Changing a nanobody against a GTP cyclohydrolase 1 type 2 homolog

The starting design is a nanobody set against a GTP cyclohydrolase 1 type 2 homolog from Bacteroidota, possibly just one domain of that protein. All structures here are computed, and every change in binding is a prediction rather than a measurement.

Target sequence: MKIKEIVSALERFAPLPLQDGFDNAGLQIGLTDAEATGALLCLDVTEAVLDEAIALGFNLVVSHHPLIFKGYKSITGKDYVERCMLKAIKNDIVIYSAHTNLDNAEWG

Starting nanobody: EVQLVESGGGLVQAGGSLRLFCAASGFTLRNLNVAWLRQAPGKRREWVALIFSDGFKIYADSVKDRFTISRDNAKNTVSLQMNSLKPEDTAIYFCARDDENEEVLWGQGTQVTVSS

Here is the predicted structure of the unmutated complex.
Amino acid sequence: MKIKEIVSALERFAPLPLQDGFDNAGLQIGLTDAEATGALLCLDVTEAVLDEAIALGFNLVVSHHPLIFKGYKSITGKDYVERCMLKAIKNDIVIYSAHTNLDNAEWG
Amino acid sequence: EVQLVESGGGLVQAGGSLRLFCAASGFTLRNLNVAWLRQAPGKRREWVALIFSDGFKIYADSVKDRFTISRDNAKNTVSLQMNSLKPEDTAIYFCARDDENEEVLWGQGTQVTVSS
Repeated sequence: MKIKEIVSALERFAPLPLQDGFDNAGLQIGLTDAEATGALLCLDVTEAVLDEAIALGFNLVVSHHPLIFKGYKSITGKDYVERCMLKAIKNDIVIYSAHTNLDNAEWG
Repeated sequence: EVQLVESGGGLVQAGGSLRLFCAASGFTLRNLNVAWLRQAPGKRREWVALIFSDGFKIYADSVKDRFTISRDNAKNTVSLQMNSLKPEDTAIYFCARDDENEEVLWGQGTQVTVSS
């Protein structure tokens, strides 16, 4: 199954809501045409989560909270967000945030 | 009628096990995407595990290696085996199915309580 099919299914389960200013839900990092090798669901993206994904050979991380919450003019590893971005890109790991979907989805 | 019904919840001591079932009536779960989510008191609903139409599985990091999602096409069910349960696993557990051309269908939930 391709990563884009997985992401599409996640969005159907919990559609992306209207943005609330600082919300940056959805695809954060990576190319979704690749075949999914495995995925982790987590609350926050951290270097430890990405290290676990690398160790398992997984190429998708789905987080509740967005990793990227502001615009960046450079990515040089100055903080944990930039280091996570670099690690994910270097290892072909897609990062997707489902944060506000769960907060605003109607439940049947 | 088309519905999902969860069962298998209950009270269990920390370190124990439970198996939850998500049963479909009025349609077939075969080749559908199915998810387990949970909601603890005062907290937001969170992903637990998913099984996709081709059998691809995703687990929340907090339950990886303790929980196993499985599909049983003969019984038209998806199950969640929960081992090494912790008080933090206390929640209402919901199943849902995704059909690309229809709205997501949710079950009513089953309570899981893990005592220390």

Residues are numbered sequentially along each chain, not by an antibody scheme. The binder's Asn33, Ala35, Trp47, Leu50, Ala96, Asp98 and Val104 gather around Phe13 on a target helix, and Asp98 forms a salt bridge with the neighboring Arg12. CDR2 reaches from the target's Met1 to its strand at Ala39 and Leu41, while the framework meets the target's Glu52, Asp103 and Trp107. Each trial alters the incumbent, the best design so far, and is compared with it.

Trial 1 makes Ser53→Arg/Lys57→Leu in CDR2. Ser53 only grazes the target's Met1, and Lys57 has no lasting contact. The variant is predicted to be better able to bind, and it becomes the incumbent. Arg53 forms a salt bridge with the target's Glu5, while Leu57 remains unengaged. The new charge pair is a plausible cause, though neither change is tested alone.

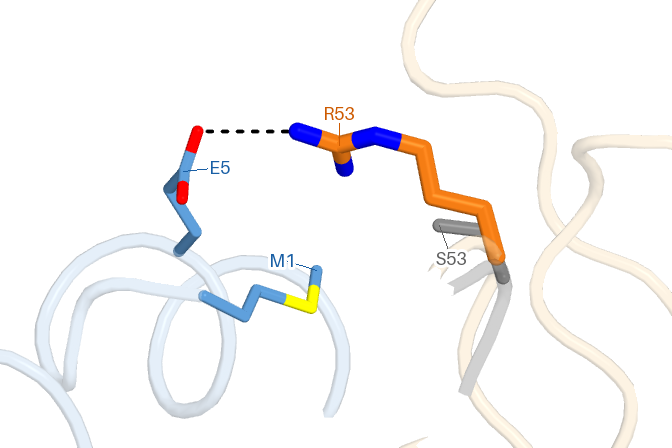
Ser53→Arg beside the target's Met1 and Glu5, with the old side chain gray, the new one orange and target residues blue. The close-ups each come from a single predicted structure, whose polar contacts are dashed; a bond that most other predictions lack is treated as absent in the text.

Trial 2 tries Asn33→Tyr/Leu50→Val, in CDR1 and CDR2, where both original residues rest on the target's Phe13. Predicted affinity goes down sharply. Tyr33 touches Ala9 as well as Phe13, but Val50 leaves Phe13 and merely brushes Leu10, and the binder's Asp54 loses its hydrogen bond to the Met1 backbone. Valine may be too short here, or tyrosine too bulky.

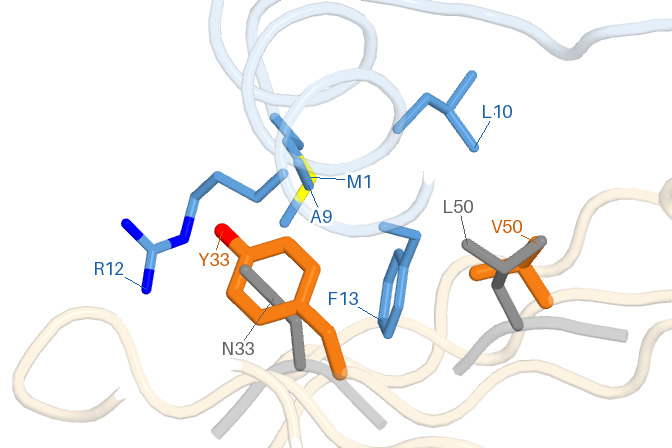
Asn33→Tyr/Leu50→Val with the target's Ala9, Leu10 and Phe13.

Trial 3 introduces Phe52→Met/Gly55→Asp in CDR2. Phe52 lies against the target's Met1, Ile6 and Ala9, and Gly55 makes no regular contact. The pair appears beneficial to predicted binding and is carried forward. Met52 keeps Met1 and Ile6 but gives up Ala9, and Asp55 finds no partner. Flexible methionine may fit this nonpolar patch more easily, but the contacts do not explain the gain.

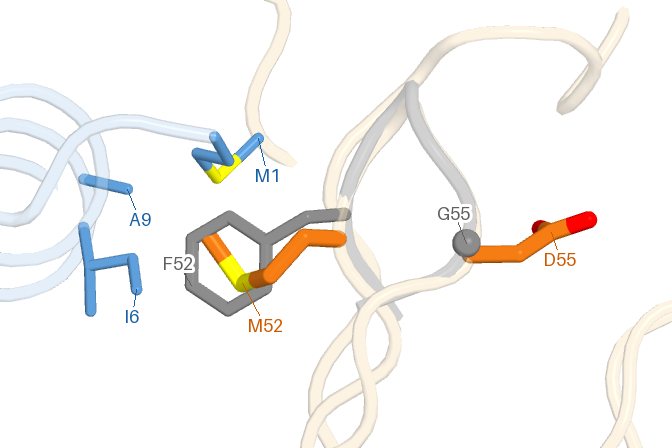
Phe52→Met/Gly55→Asp near the target's Met1, Ile6 and Ala9.

Trial 4 makes Leu50→Asp/Asp98→Phe. Leu50 covers the target's Leu10 and Phe13, while Asp98, in CDR3, touches Phe13 and pairs with Arg12. The variant is expected to be far less able to bind, and no reliable docking arrangement emerges. Burying a charge against nonpolar residues and removing a salt bridge could each be costly.

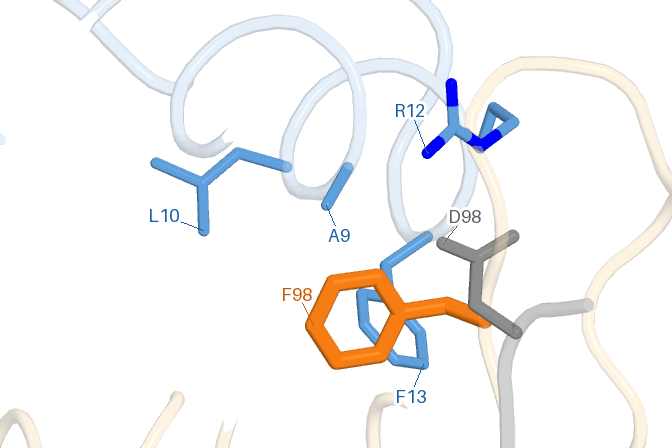
Asp98→Phe laid onto the earlier design's pose, near the target's Arg12 and Phe13.

Trial 5 tests Tyr59→Glu/Glu100→Ser. Tyr59, in CDR2, bonds backbone to backbone with the target's Leu41, and Glu100, in CDR3, forms a salt bridge with Arg12. Computed affinity falls steeply. The binder shifts: Glu59 scarcely reaches Leu41, Ser100 has no stable contact, and the binder's Trp47 leaves Phe13 and Leu41. Weakening both the strand and the helix attachments probably outweighs the contacts picked up elsewhere.

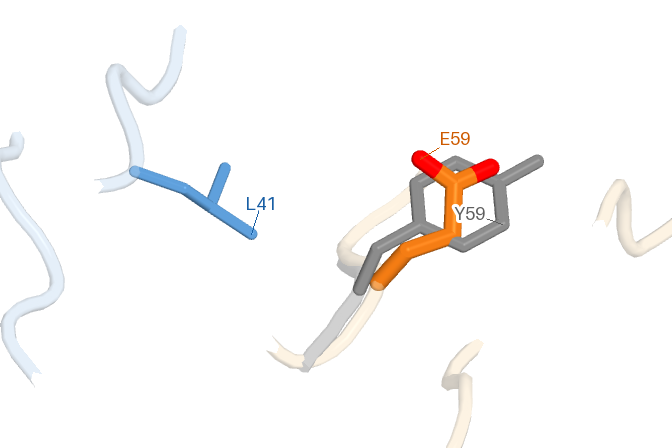
Tyr59→Glu beside the target's Leu41, with the old binder laid onto the new pose.

Trial 6 is the single change Phe56→Val. This CDR2 ring lies across the target's Ile6, Ala36, Thr37 and Gly38. The change appears strongly beneficial to predicted binding, and the variant becomes the incumbent. Val56 touches only Ala36, but the binder's Leu57 and Tyr59 now make backbone hydrogen bonds with the target's Ala39, and its Arg44 gains a salt bridge with Asp103. The ring may have held the backbones apart, whereas valine is small and favors an extended strand. A side chain can touch less and still improve the interface around it.

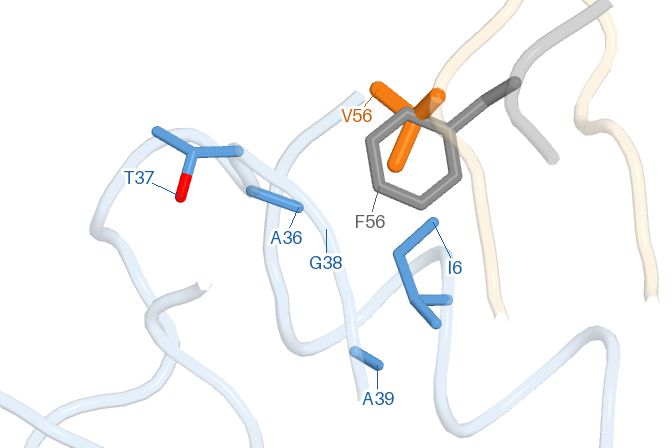
Phe56→Val with the target's Ile6 and Ala36 through Ala39.

Trial 7 makes Asp98→Ser, at the residue that contacts the target's Phe13 and pairs with Arg12. The variant is predicted to be much less able to bind. Ser98 keeps Phe13 but loses Arg12, and the binder's Glu100 loses its own salt bridge to that arginine. The aspartate seems to hold Arg12 where both acidic residues can reach it.

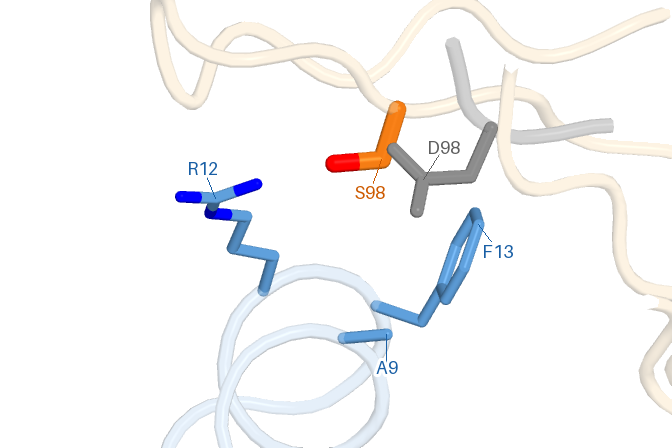
Asp98→Ser near the target's Ala9, Arg12 and Phe13.

Trial 8 tries Asp98→Lys, reversing the charge that faces the target's Arg12. Modelled affinity drops a long way. Lys98 touches Arg12 and Phe13 and hydrogen bonds to the Arg12 backbone, and the binder's Glu102 picks up a salt bridge with that arginine. However, Trp47 loses the target's Leu10 and Ala14. These new polar contacts apparently cannot replace an acid at position 98.

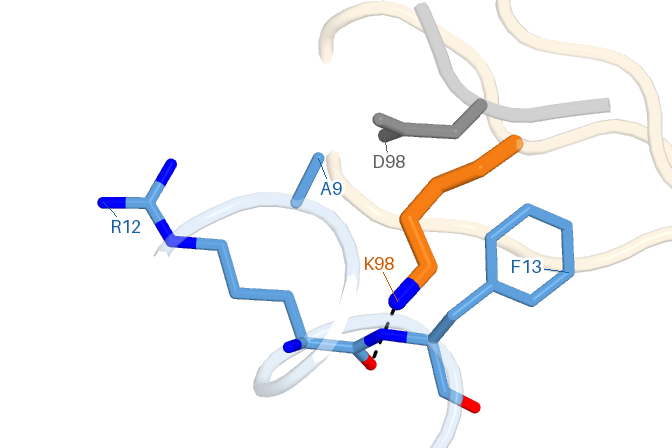
Asp98→Lys near the target's Ala9, Arg12 and Phe13.

Trial 9 combines Met52→Trp/Leu57→Arg. Met52 rests on the target's Met1 and Ile6, and Leu57 bonds through its backbone to Ala39. The pair appears highly detrimental to predicted binding. Trp52 extends to Ala9 and Leu10, but Arg57 loses the backbone bond, and the binder's Leu50 and Val56 part from Leu10 and Ala36, respectively. The large ring may wedge CDR2 away, although the arginine could also be responsible.

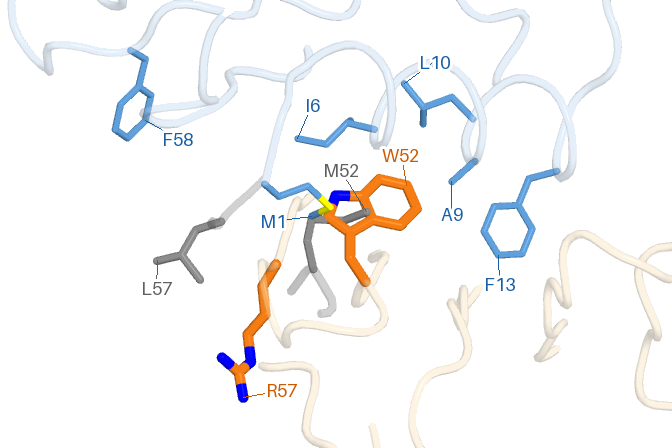
Met52→Trp/Leu57→Arg with target residues including Met1, Ile6, Ala9 and Leu10.

Trial 10 makes Asp54→Ser/Ile58→Glu in CDR2. Asp54 hydrogen bonds to the target's Met1 backbone, and Ile58 sits on Ala39 and Leu41. The variant is expected to be far less able to bind, and its placement on the target is uncertain. Glutamate would bring a charge onto the nonpolar face of the strand, and serine might not sustain the Met1 bond.

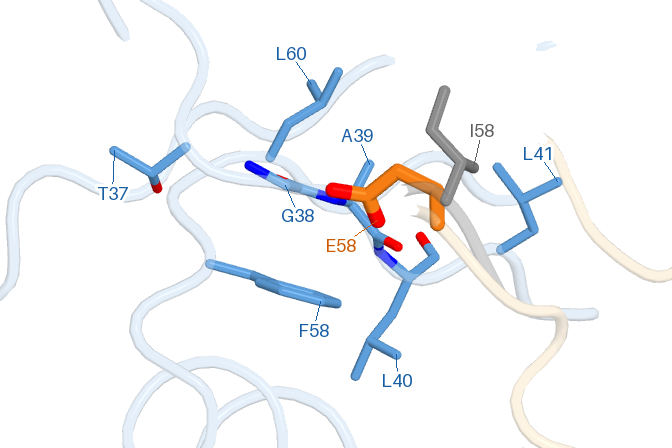
Ile58→Glu laid onto the earlier design's pose, near the target's Ala39 and Leu41.

Trial 11 tests Leu50→Ser, at the residue covering the target's Leu10 and Phe13. Predicted affinity goes down greatly. Ser50 holds neither, and although the binder's Ile58 now reaches Leu10, its Arg45 and Trp106 lose the target's Trp107. Because this change stands alone, it suggests that leucine's nonpolar bulk is needed to fill the space against the helix.

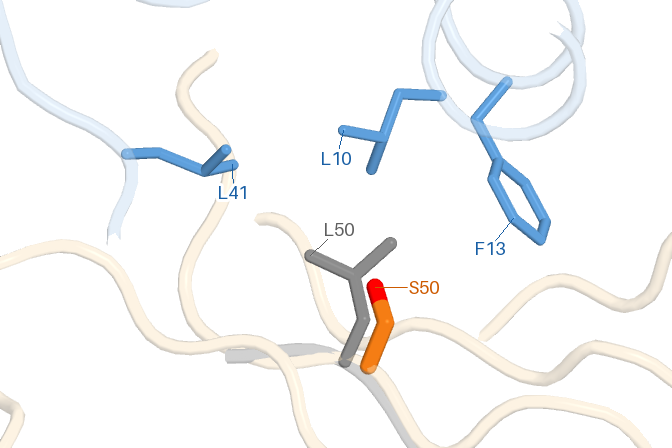
Leu50→Ser with the target's Leu10, Phe13 and Leu41.

Trial 12 pairs Tyr59→Leu/Asp98→Tyr. Tyr59 bonds to the backbone of the target's Ala39 and Leu41 and leans on Phe58, while Asp98 pairs with Arg12 and touches Phe13. The combination appears detrimental to predicted binding. Leu59 preserves the contacts of Tyr59. Tyr98 lies against Ala9, Arg12 and Phe13, but the salt bridges from positions 98 and 100 are gone. Their loss is the likelier cause, perhaps softened by the ring's packing.

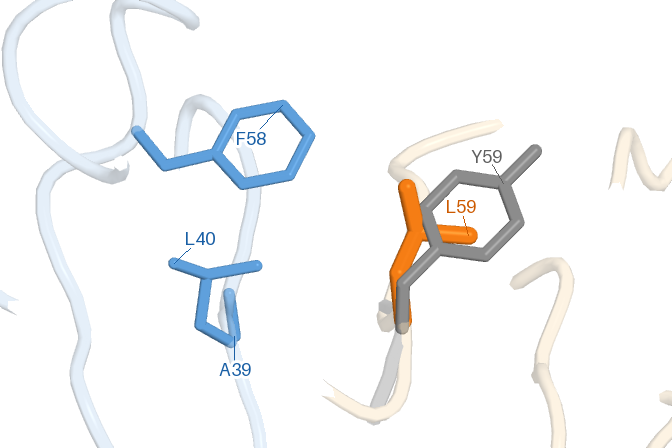
Tyr59→Leu near the target's Ala39, Leu40 and Phe58.

Trial 13 makes Val104→Gln, at a CDR3 residue that rests on the target's Phe13. The variant is predicted to be much less able to bind. Gln104 still touches Phe13, but the binder's Asn33 no longer does, and Glu100 loses its salt bridge with Arg12. A longer, polar side chain probably disturbs the close fit around the ring.

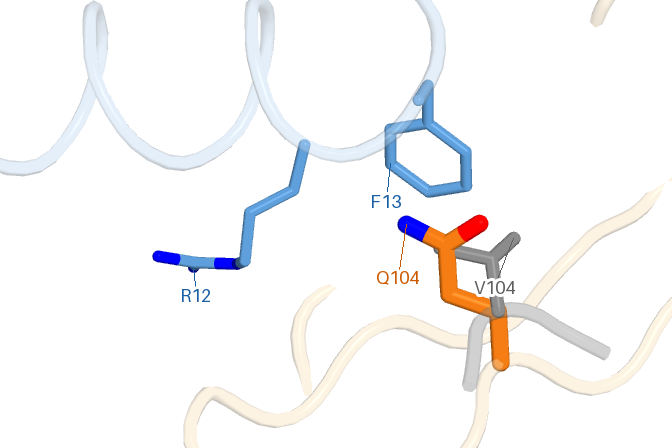
Val104→Gln beside the target's Arg12 and Phe13.

Trial 14 introduces Ala96→Met/Val104→Tyr, replacing small CDR3 residues that both contact the target's Phe13. Computed affinity falls sharply, and the model gives no dependable pose. Either larger side chain could occupy room that Phe13 needs.

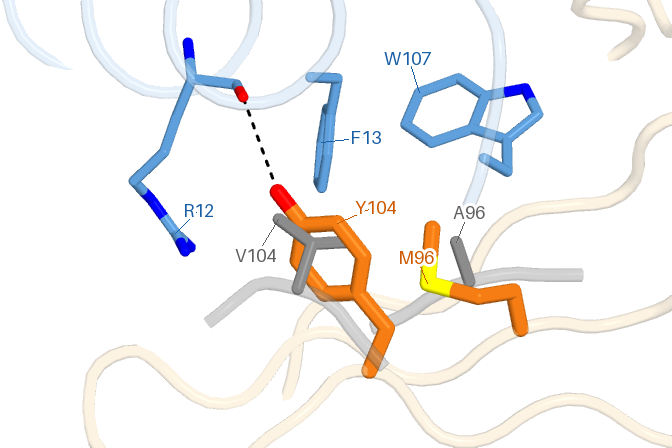
Ala96→Met/Val104→Tyr with the target's Arg12, Phe13 and Trp107.

Trial 15 tries Leu50→Lys/Tyr59→Leu. Leu50 contacts the target's Leu10 and Phe13, and Tyr59 runs along Ala39 and Leu41 and touches Phe58. The pair appears very detrimental to predicted binding, with no trustworthy placement of the binder. Since Leu59 keeps its contacts in trial 12, suspicion falls on the lysine, whose charge would sit among nonpolar residues.

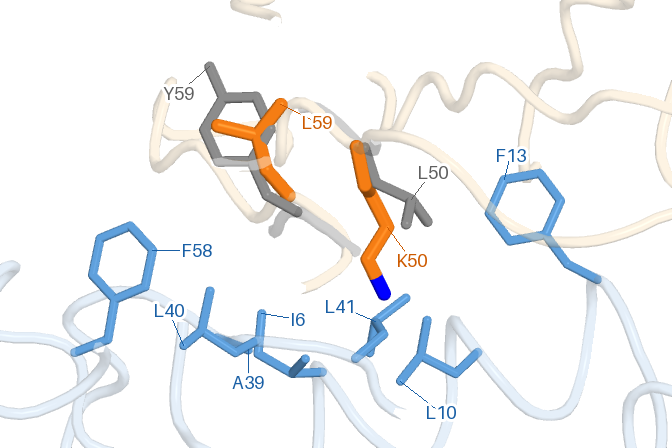
Leu50→Lys/Tyr59→Leu laid onto the earlier design's pose, near the target's Leu10, Phe13, Leu41 and Phe58.

Trial 16 makes Leu50→Glu/Leu57→Gly. The first leucine covers the target's Leu10 and Phe13, and the second bonds to the Ala39 backbone. The variant is expected to be far less able to bind, and it settles into no convincing pose. A buried charge at position 50 is again a likely problem, and glycine may also loosen the strand pairing.

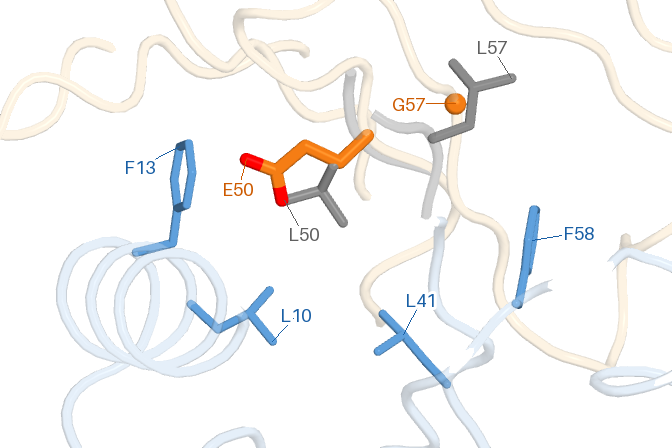
Leu50→Glu/Leu57→Gly laid onto the earlier design's pose, near the target's Leu10, Phe13, Leu41 and Phe58.

Trial 17 tests Tyr59→Phe, at the residue that bonds to the target's Ala39 and Leu41 and leans on Phe58. Predicted affinity holds roughly steady, so the incumbent stays. Phe59 keeps all these contacts. The hydrogen bonds come from the backbone, which would explain why the hydroxyl seems dispensable.

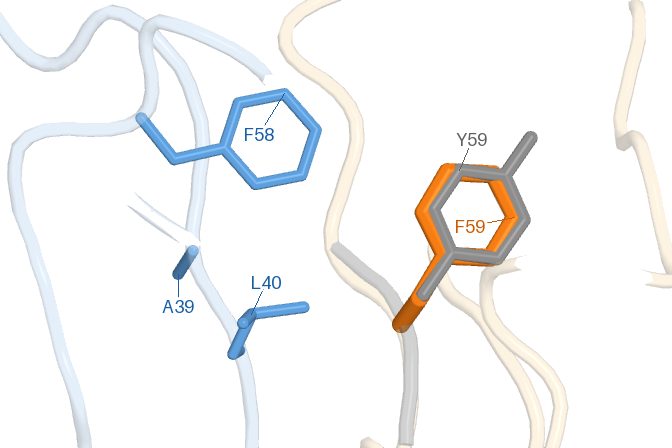
Tyr59→Phe near the target's Ala39, Leu40 and Phe58.

The best design overall is the one from trial 6, carrying Phe52→Met/Ser53→Arg/Gly55→Asp/Phe56→Val/Lys57→Leu, all in CDR2. It is predicted to bind far better than the start, and its interface is modelled with confidence.

Final nanobody: EVQLVESGGGLVQAGGSLRLFCAASGFTLRNLNVAWLRQAPGKRREWVALIMRDDVLIYADSVKDRFTISRDNAKNTVSLQMNSLKPEDTAIYFCARDDENEEVLWGQGTQVTVSS

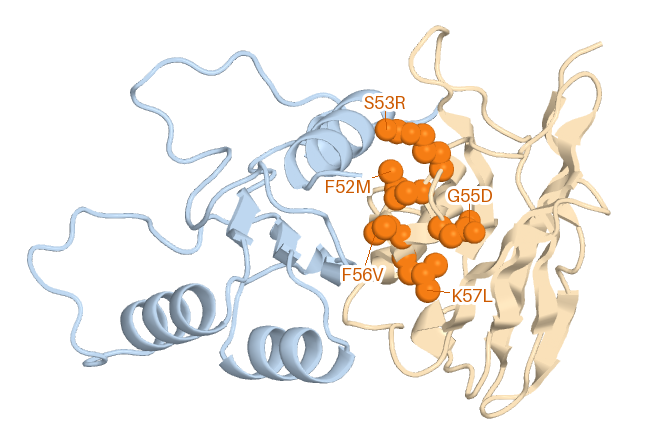
The whole final complex, with the target pale blue, the binder pale orange and side chains that differ from the start as orange spheres.

The predictions favor a binder that fits closely around the target's Phe13 and Leu10, with leucine at binder position 50 and compact nonpolar residues at 96 and 104, alongside Trp47. Beside that patch, the target's Arg12 is best met by Asp98, supported by Glu100.

Along the target's strand, they favor backbone pairing with Ala39 and Leu41, helped by a small valine at binder position 56. The best design keeps nonpolar residues at 57 and 58, and either tyrosine or phenylalanine serves at 59. Near the target's Met1, Glu5 and Ile6, it uses Met52, Arg53 and Asp54, though their separate contributions are untested.

The predictions argue against shortening binder residue 50 or making it polar, removing the acid at 98, and putting a bulky ring at 56 or a longer polar side chain at 104. On the weaker evidence of paired changes, they also discourage charge at 50, 58 or 59 and added bulk at 33, 52 or 96.